# Exploring a minibinder for nickel-responsive regulator 1

The target is nickel-responsive regulator 1, from unclassified Candidatus Altiarchaeales.

Target sequence: MAIVSISLKDNLLREVDKLSADVGYSARSEVVRAGLRMLLEEHDARSKLAGQVDALLLLVHDEKSFEHISRIRGKYQSIVKTQLHSHLGNDKCLEVLLLYGDAVDIKGMAADYQSNKKIHNTKLVIL

Starting minibinder: GLDERDYDRLFREESPEFDRLSRDDQRRVIRQVMRYARLGFGDDRDVRPVRARFISRRGDRVLVAVLYRRRDGRNVQVYIYILLIDLDRLRRR

In silico complex, binder last:
Amino acid sequence: MAIVSISLKDNLLREVDKLSADVGYSARSEVVRAGLRMLLEEHDARSKLAGQVDALLLLVHDEKSFEHISRIRGKYQSIVKTQLHSHLGNDKCLEVLLLYGDAVDIKGMAADYQSNKKIHNTKLVIL
Amino acid sequence: GLDERDYDRLFREESPEFDRLSRDDQRRVIRQVMRYARLGFGDDRDVRPVRARFISRRGDRVLVAVLYRRRDGRNVQVYIYILLIDLDRLRRR
Repeated sequence: MAIVSISLKDNLLREVDKLSADVGYSARSEVVRAGLRMLLEEHDARSKLAGQVDALLLLVHDEKSFEHISRIRGKYQSIVKTQLHSHLGNDKCLEVLLLYGDAVDIKGMAADYQSNKKIHNTKLVIL
Repeated sequence: GLDERDYDRLFREESPEFDRLSRDDQRRVIRQVMRYARLGFGDDRDVRPVRARFISRRGDRVLVAVLYRRRDGRNVQVYIYILLIDLDRLRRR
């Protein structure tokens, strides 16, 4: 077993402690281990995608980025079945994209959004 | 694009509240909706608005929804744009 020290900003540490109390984790290290396990499991599930896949892609972005978001969607038009675009207020928008197509294309679309510094809170959900 | 009248008809069909806006504000709403359609779809000729609804108003902020259908041969896609339109900001331009 390895011991690792991690520095956290005060507000993140408070959120970790609140989560520990609310969810019933007995220590900060248990919260961190659970979070890391979740990330690793999500990565493994995505890497095993093959063939024709149904998925949801969720994005939050600034309103000023909408044209750029739309240009990326256009690159993948063949896998987009439905889009919900909604203004959230505070100059932010939500995109909910229902996708169906080859796993390579779905992963590529998700990666193009995730690598974009102007897009935050990207979530891919395999159905 | 060319179909301000189409959006006007669609809003009036489903949303009596749209008629309570001044004519200038009705035009502002429609033109802003068309702006987002251009940003979202560019010059895609297969996309058409099929429904438009005035959802709510809070002061000078109007919430609307527009349903688009894209038909490319037998393939059909659906797009829903829920837009918050700030009339005060638009009037100042």

All structures and outcomes here are computed predictions, not measurements.

## Step 1: Q77E

The binder's Q77, on strand 3, rests against target K81. True or false: relative to the starting design, our first parent sequence, Q77E is predicted to favor binding?

False; predicted binding is about the same, so the parent stays. The glutamate gives up the K81 contact and hydrogen-bonds to the target's own Q77, apparently an even trade.

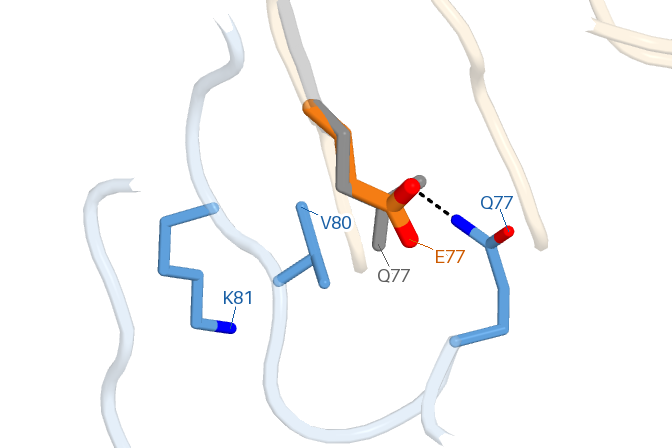
Q77E near target Q77, V80 and K81, with the old side chain gray, the new one orange and target residues blue. Here and below, any dashes link polar atoms that lie close in one sampled model; the text follows the consensus of the predictions, so the two can differ.

## Step 2: L83N

Further along strand 3, binder L83 leans on target H87. Would you agree that L83N makes a better predicted binder than the parent sequence?

You should disagree: it is predicted to bind far worse, and no reliable complex emerges. Asparagine is polar and a poor strand former, so it probably replaces neither leucine's packing nor its support of the strand.

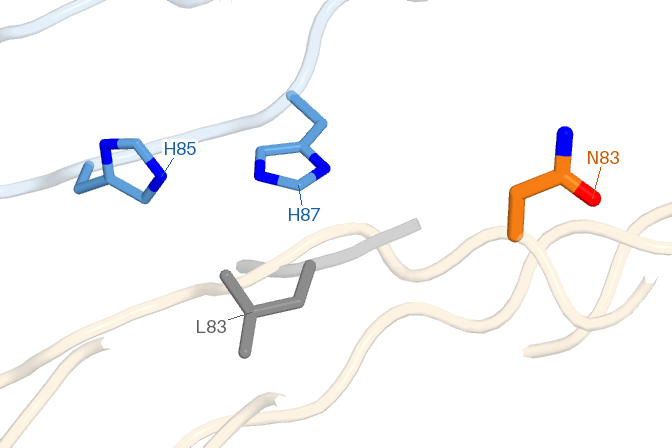
L83N laid onto the parent's pose, beside target H85 and H87.

## Step 3: I82S

Binder I82 touches target L84 and S86, while its backbone pairs with target H85 and H87. Does I82S favor predicted binding or disfavor it?

It favors it, and this variant becomes the parent sequence. Serine keeps the backbone hydrogen bonds and the S86 contact but lets go of target L84. A small polar side chain may sit more comfortably beside the target's serine, though the contacts alone don't explain the gain.

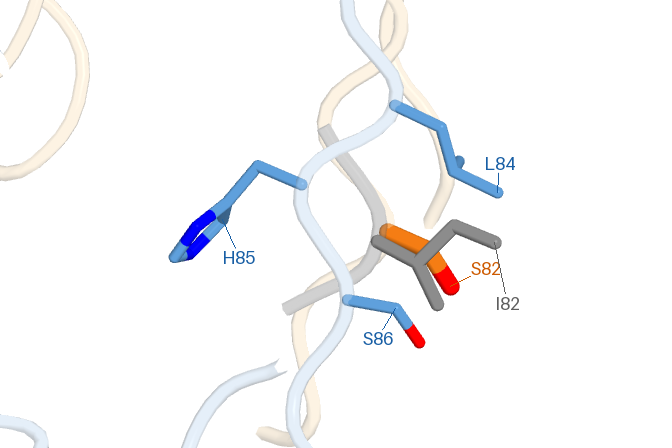
I82S beside target L84, H85 and S86.

## Step 4: I80T

Binder I80 also lies against target L84, and its backbone pairs with target Q83 and H85. Does the I80T variant outperform the parent sequence in predicted binding?

No, it underperforms and is dropped. Threonine keeps the local contacts, and binder V78 gains a backbone hydrogen bond to target T82, but binder Y36, L83 and L84 all lose contacts with target H87. The more hydrophobic isoleucine may help seat the whole strand.

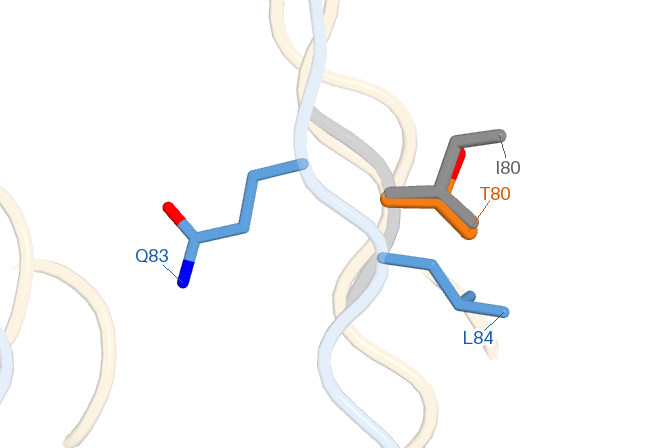
I80T beside target Q83 and L84.

## Step 5: F41M

Binder F41, in helix 3, only grazes target R73. Is the F41M variant likely to gain or lose affinity?

It is predicted to lose a great deal, with no convincing bound arrangement. So slight a contact hardly explains this. Perhaps phenylalanine's particular shape supports the binder's own fold.

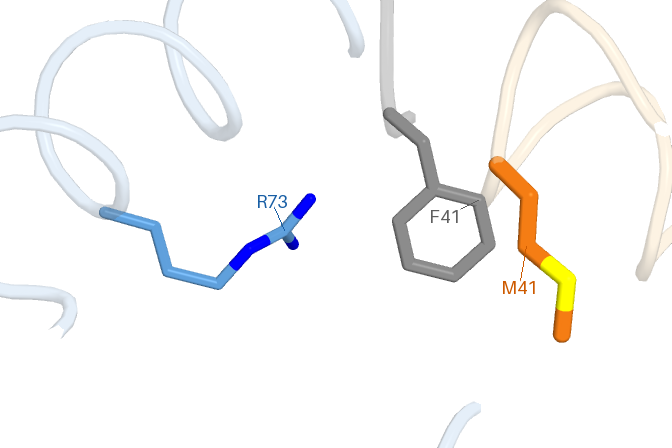
F41M near target R73.

## Step 6: L84N

The binder's L84, on strand 3, makes a backbone hydrogen bond to target H87. True or false: L84N is expected to improve on the parent sequence?

False; predicted binding is far worse, and the complex becomes uncertain. Asparagine could offer the same backbone bond, so leucine's hydrophobic side chain is probably needed to hold this stretch in position.

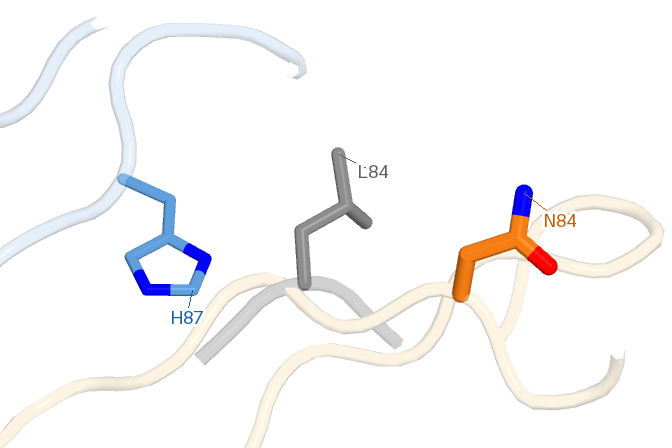
L84N laid onto the parent's pose, beside target H87.

## Step 7: V78Y and L83V

Binder V78 pairs through its backbone with target K81 and Q83, and binder L83 rests on target H87. Suppose V78Y with L83V is claimed to bind better than the parent sequence: do you agree?

The prediction disagrees; the pair binds worse and is set aside. Y78 keeps the backbone pairing, but V83 scarcely reaches H87, and binder S82 loses its backbone bond to that histidine. Valine may be too short, though the tyrosine could share the blame.

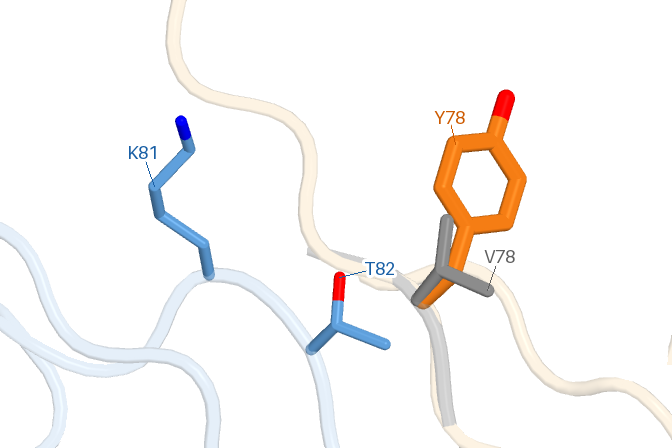
V78Y beside target K81 and T82.

## Step 8: N75R and Q77V

On strand 3, binder N75 has no lasting contact with the target, while binder Q77 touches target K81. Do N75R and Q77V together favor predicted binding or disfavor it?

They favor it, and both enter the parent sequence. R75 lies against target S78 and hydrogen-bonds to the backbone of target Q77, S78 and V80. Binder V77 packs against target V80 and K81. Arginine suits the free carbonyls typical of a helix end, and valine suits a strand, but their contributions can't be separated here.

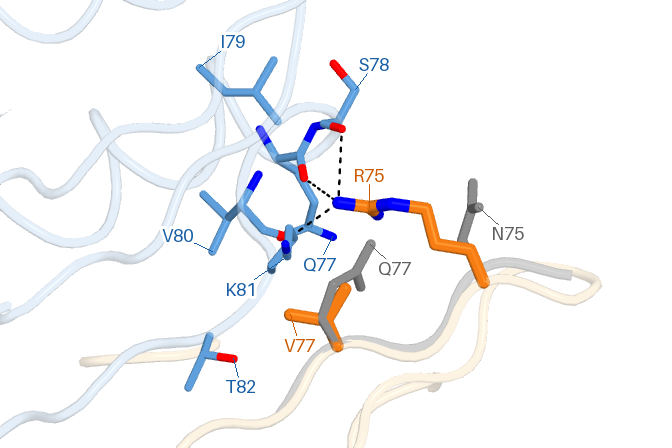
N75R and Q77V beside target Q77, S78, I79, V80, K81 and T82.

## Step 9: D8R

Binder D8, in helix 1, makes no steady contact with the target. Does the charge-reversing D8R outperform the parent sequence in predicted binding?

No, they perform alike, and the parent stays. The arginine finds no partner on the target either, so this position is probably too remote for its charge to matter.

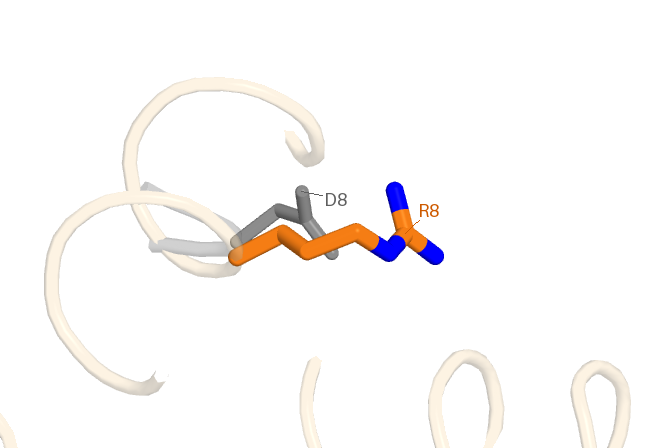
D8R, with no target residue close enough to draw.

## Step 10: G40L and R75H

Binder G40, in helix 3, hydrogen-bonds through its backbone to target R73. Binder R75 touches target S78 and bonds to the backbone around it. Is a variant with G40L and R75H likely to gain or lose affinity?

It is predicted to lose heavily, and no dependable pose is found. Leucine may crowd a spot where glycine allows a close approach, and histidine lacks arginine's reach. Either substitution, or both, could be responsible.

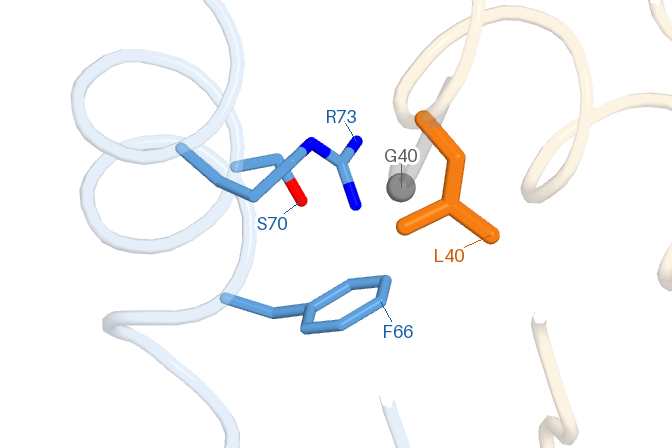
G40L near target F66, S70 and R73.

## Step 11: L63R

Binder L63, on strand 2, has no consistent contact with the target. True or false: relative to the parent sequence, L63R is predicted to favor binding?

True, and the substitution is carried forward. R63 hydrogen-bonds to the backbone of target H87, which leucine's side chain cannot do. This probably helps secure that end of the paired strands.

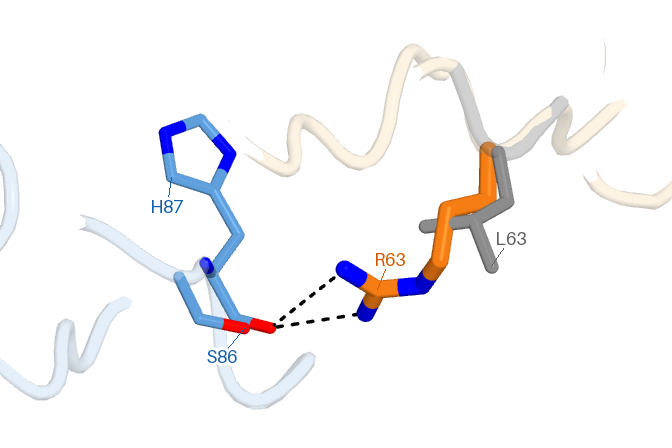
L63R beside target S86 and H87.

## Step 12: V77I

Binder V77 sits against target V80 and K81. Would you agree that V77I gives a better predicted binder than the parent sequence?

You should disagree; it is about equal, so valine stays. Isoleucine still meets V80 but no longer K81, and its extra carbon seems to bring no net benefit.

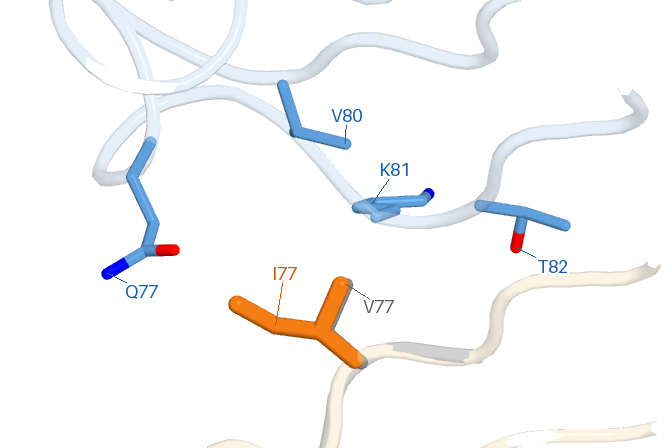
V77I beside target Q77, V80, K81 and T82.

## Step 13: V78I

Binder V78 engages target K81 and Q83 from backbone to backbone. Does V78I favor predicted binding or disfavor it?

Neither, it seems, and the parent is unchanged. The same hydrogen bonds persist, as might be expected when one branched, strand-friendly residue replaces another.

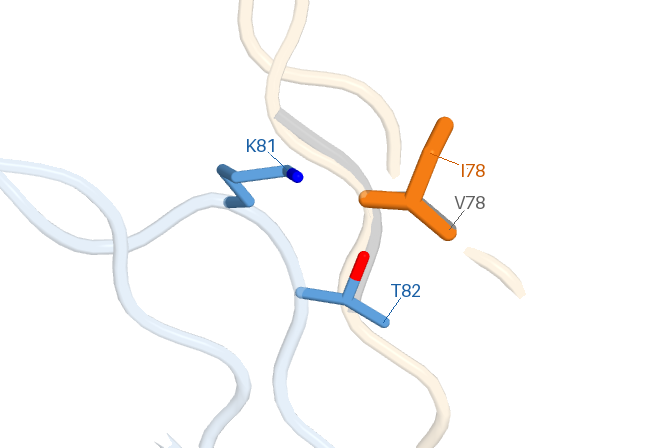
V78I beside target K81 and T82.

## Step 14: R70M and V78I

Binder R70, on strand 2, lies against target Q77, and binder V78 pairs with target K81 and Q83. Does R70M combined with V78I outperform the parent sequence in predicted binding?

No, they perform alike, and neither substitution is kept. M70 still touches Q77. I78 holds its pairing and now meets target T82, while binder R75 loses its bond to target S78. Since V78I alone changes little, position 70 appears not to need its charge.

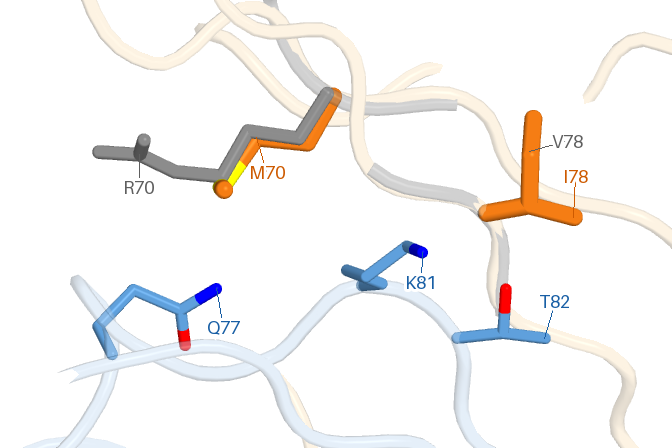
R70M and V78I beside target Q77, K81 and T82.

## Step 15: Y79W

Binder Y79, on strand 3, packs against target R73 and Q83 and hydrogen-bonds to target Q77. Is Y79W likely to gain or lose affinity?

A large loss is predicted. Tryptophan keeps only the Q83 contact. Binder L84 gains packing against target H87, but binder R70 loses target Q77, and binder R75 and V77 lose target V80. The larger ring, lacking tyrosine's hydroxyl, probably unsettles this end of the interface.

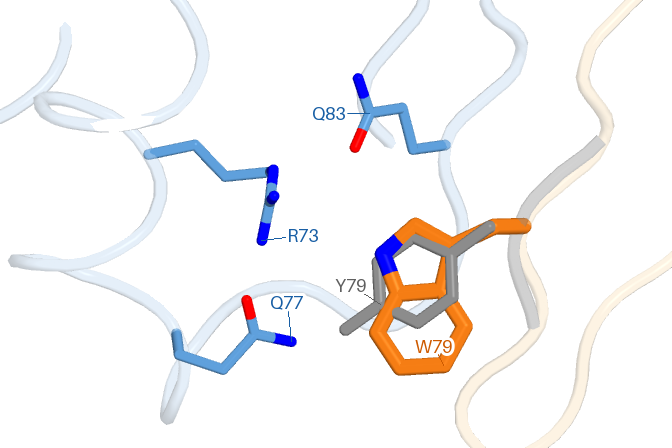
Y79W beside target R73, Q77 and Q83.

## Step 16: F41W and L83I

Binder F41 just brushes target R73, and binder L83 rests on target H87. True or false: F41W with L83I is expected to bind better than the parent sequence?

False; predicted binding is worse, and the pair is dropped. W41 now packs against R73 and I83 still meets H87, so the contacts don't account for the decline. Either new shape might fit less well within the binder.

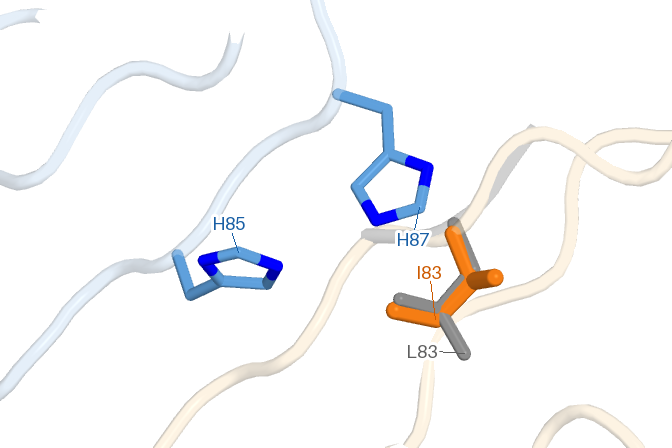
L83I beside target H85 and H87.

## Step 17: Y36F

In helix 3, binder Y36 hydrogen-bonds to target E63 and lies against target F66 and H87. Would you agree that Y36F improves predicted binding over the parent sequence?

You should disagree; it is about equal, and tyrosine stays. Phenylalanine gives up the hydrogen bond but packs against E63, F66 and H87, suggesting that the ring matters more than the hydroxyl.

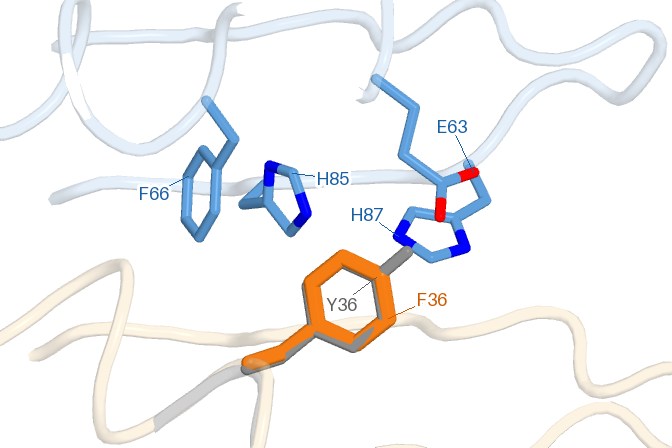
Y36F beside target E63, F66, H85 and H87.

## Step 18: R61K and Y79W

Binder R61, on strand 2, makes only glancing contact with target G89, while binder Y79 engages target R73, Q77 and Q83. Do R61K and Y79W together favor predicted binding or disfavor it?

They strongly disfavor it, and the parent stands. K61 has no steady target contact, and W79 again touches only Q83. Binder R70 loses target Q77, and binder V77 loses target V80 and K81. Y79W causes a large decline alone, so it is the likely cause here.

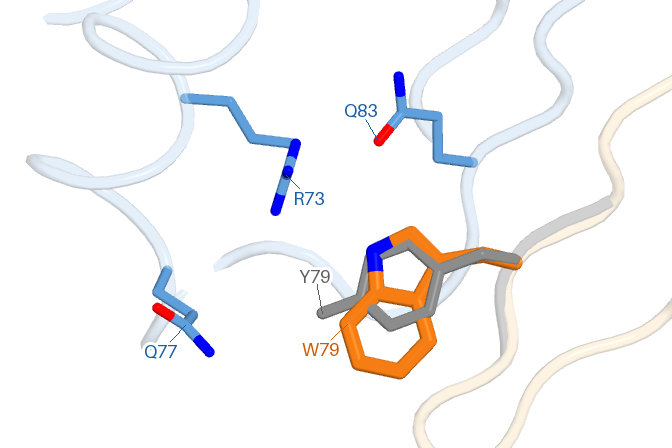
Y79W beside target R73, Q77 and Q83.

## What this target wants from a binder

The best design carries L63R, N75R, Q77V and I82S. It has a confidently modeled interface and is predicted to bind far better than the starting design.

Final sequence: GLDERDYDRLFREESPEFDRLSRDDQRRVIRQVMRYARLGFGDDRDVRPVRARFISRRGDRVRVAVLYRRRDGRRVVVYIYSLLIDLDRLRRR

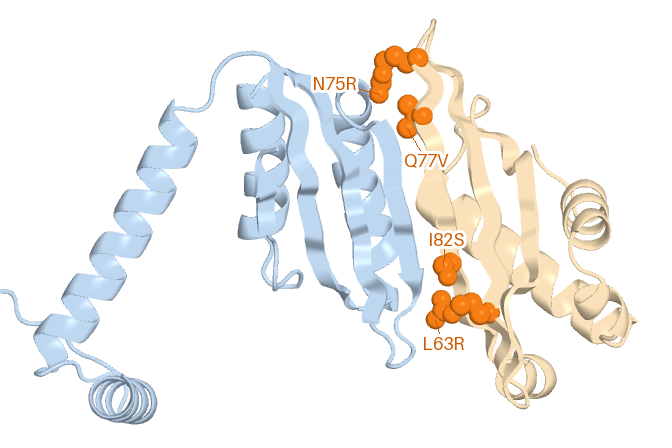
The final complex, with the target pale blue, the binder pale orange and the side chains that differ from the start as orange spheres.

The predictions favor a binder strand that pairs through positions 78, 80 and 82 with the target's strand from K81 to H87. Along the binder strand, they favor valine or isoleucine at 77 and 78, tyrosine at 79, isoleucine over threonine at 80, a small serine at 82, and leucines at 83 and 84. Arginines reach the target's backbone at either end, from binder position 63 and from 75, although the latter's gain comes paired with Q77V.

Binder Y36, L39 and Y81 cover target F66, with either tyrosine or phenylalanine serving at 36. Binder G40 bonds to target R73 and is best kept, along with its neighbor F41. Charge seems dispensable at binder position 70.

The predictions argue most clearly against asparagine at binder positions 83 and 84, tryptophan at 79, methionine at 41, and G40L combined with R75H. Even a residue that hardly touches the target may be holding the binding surface in shape.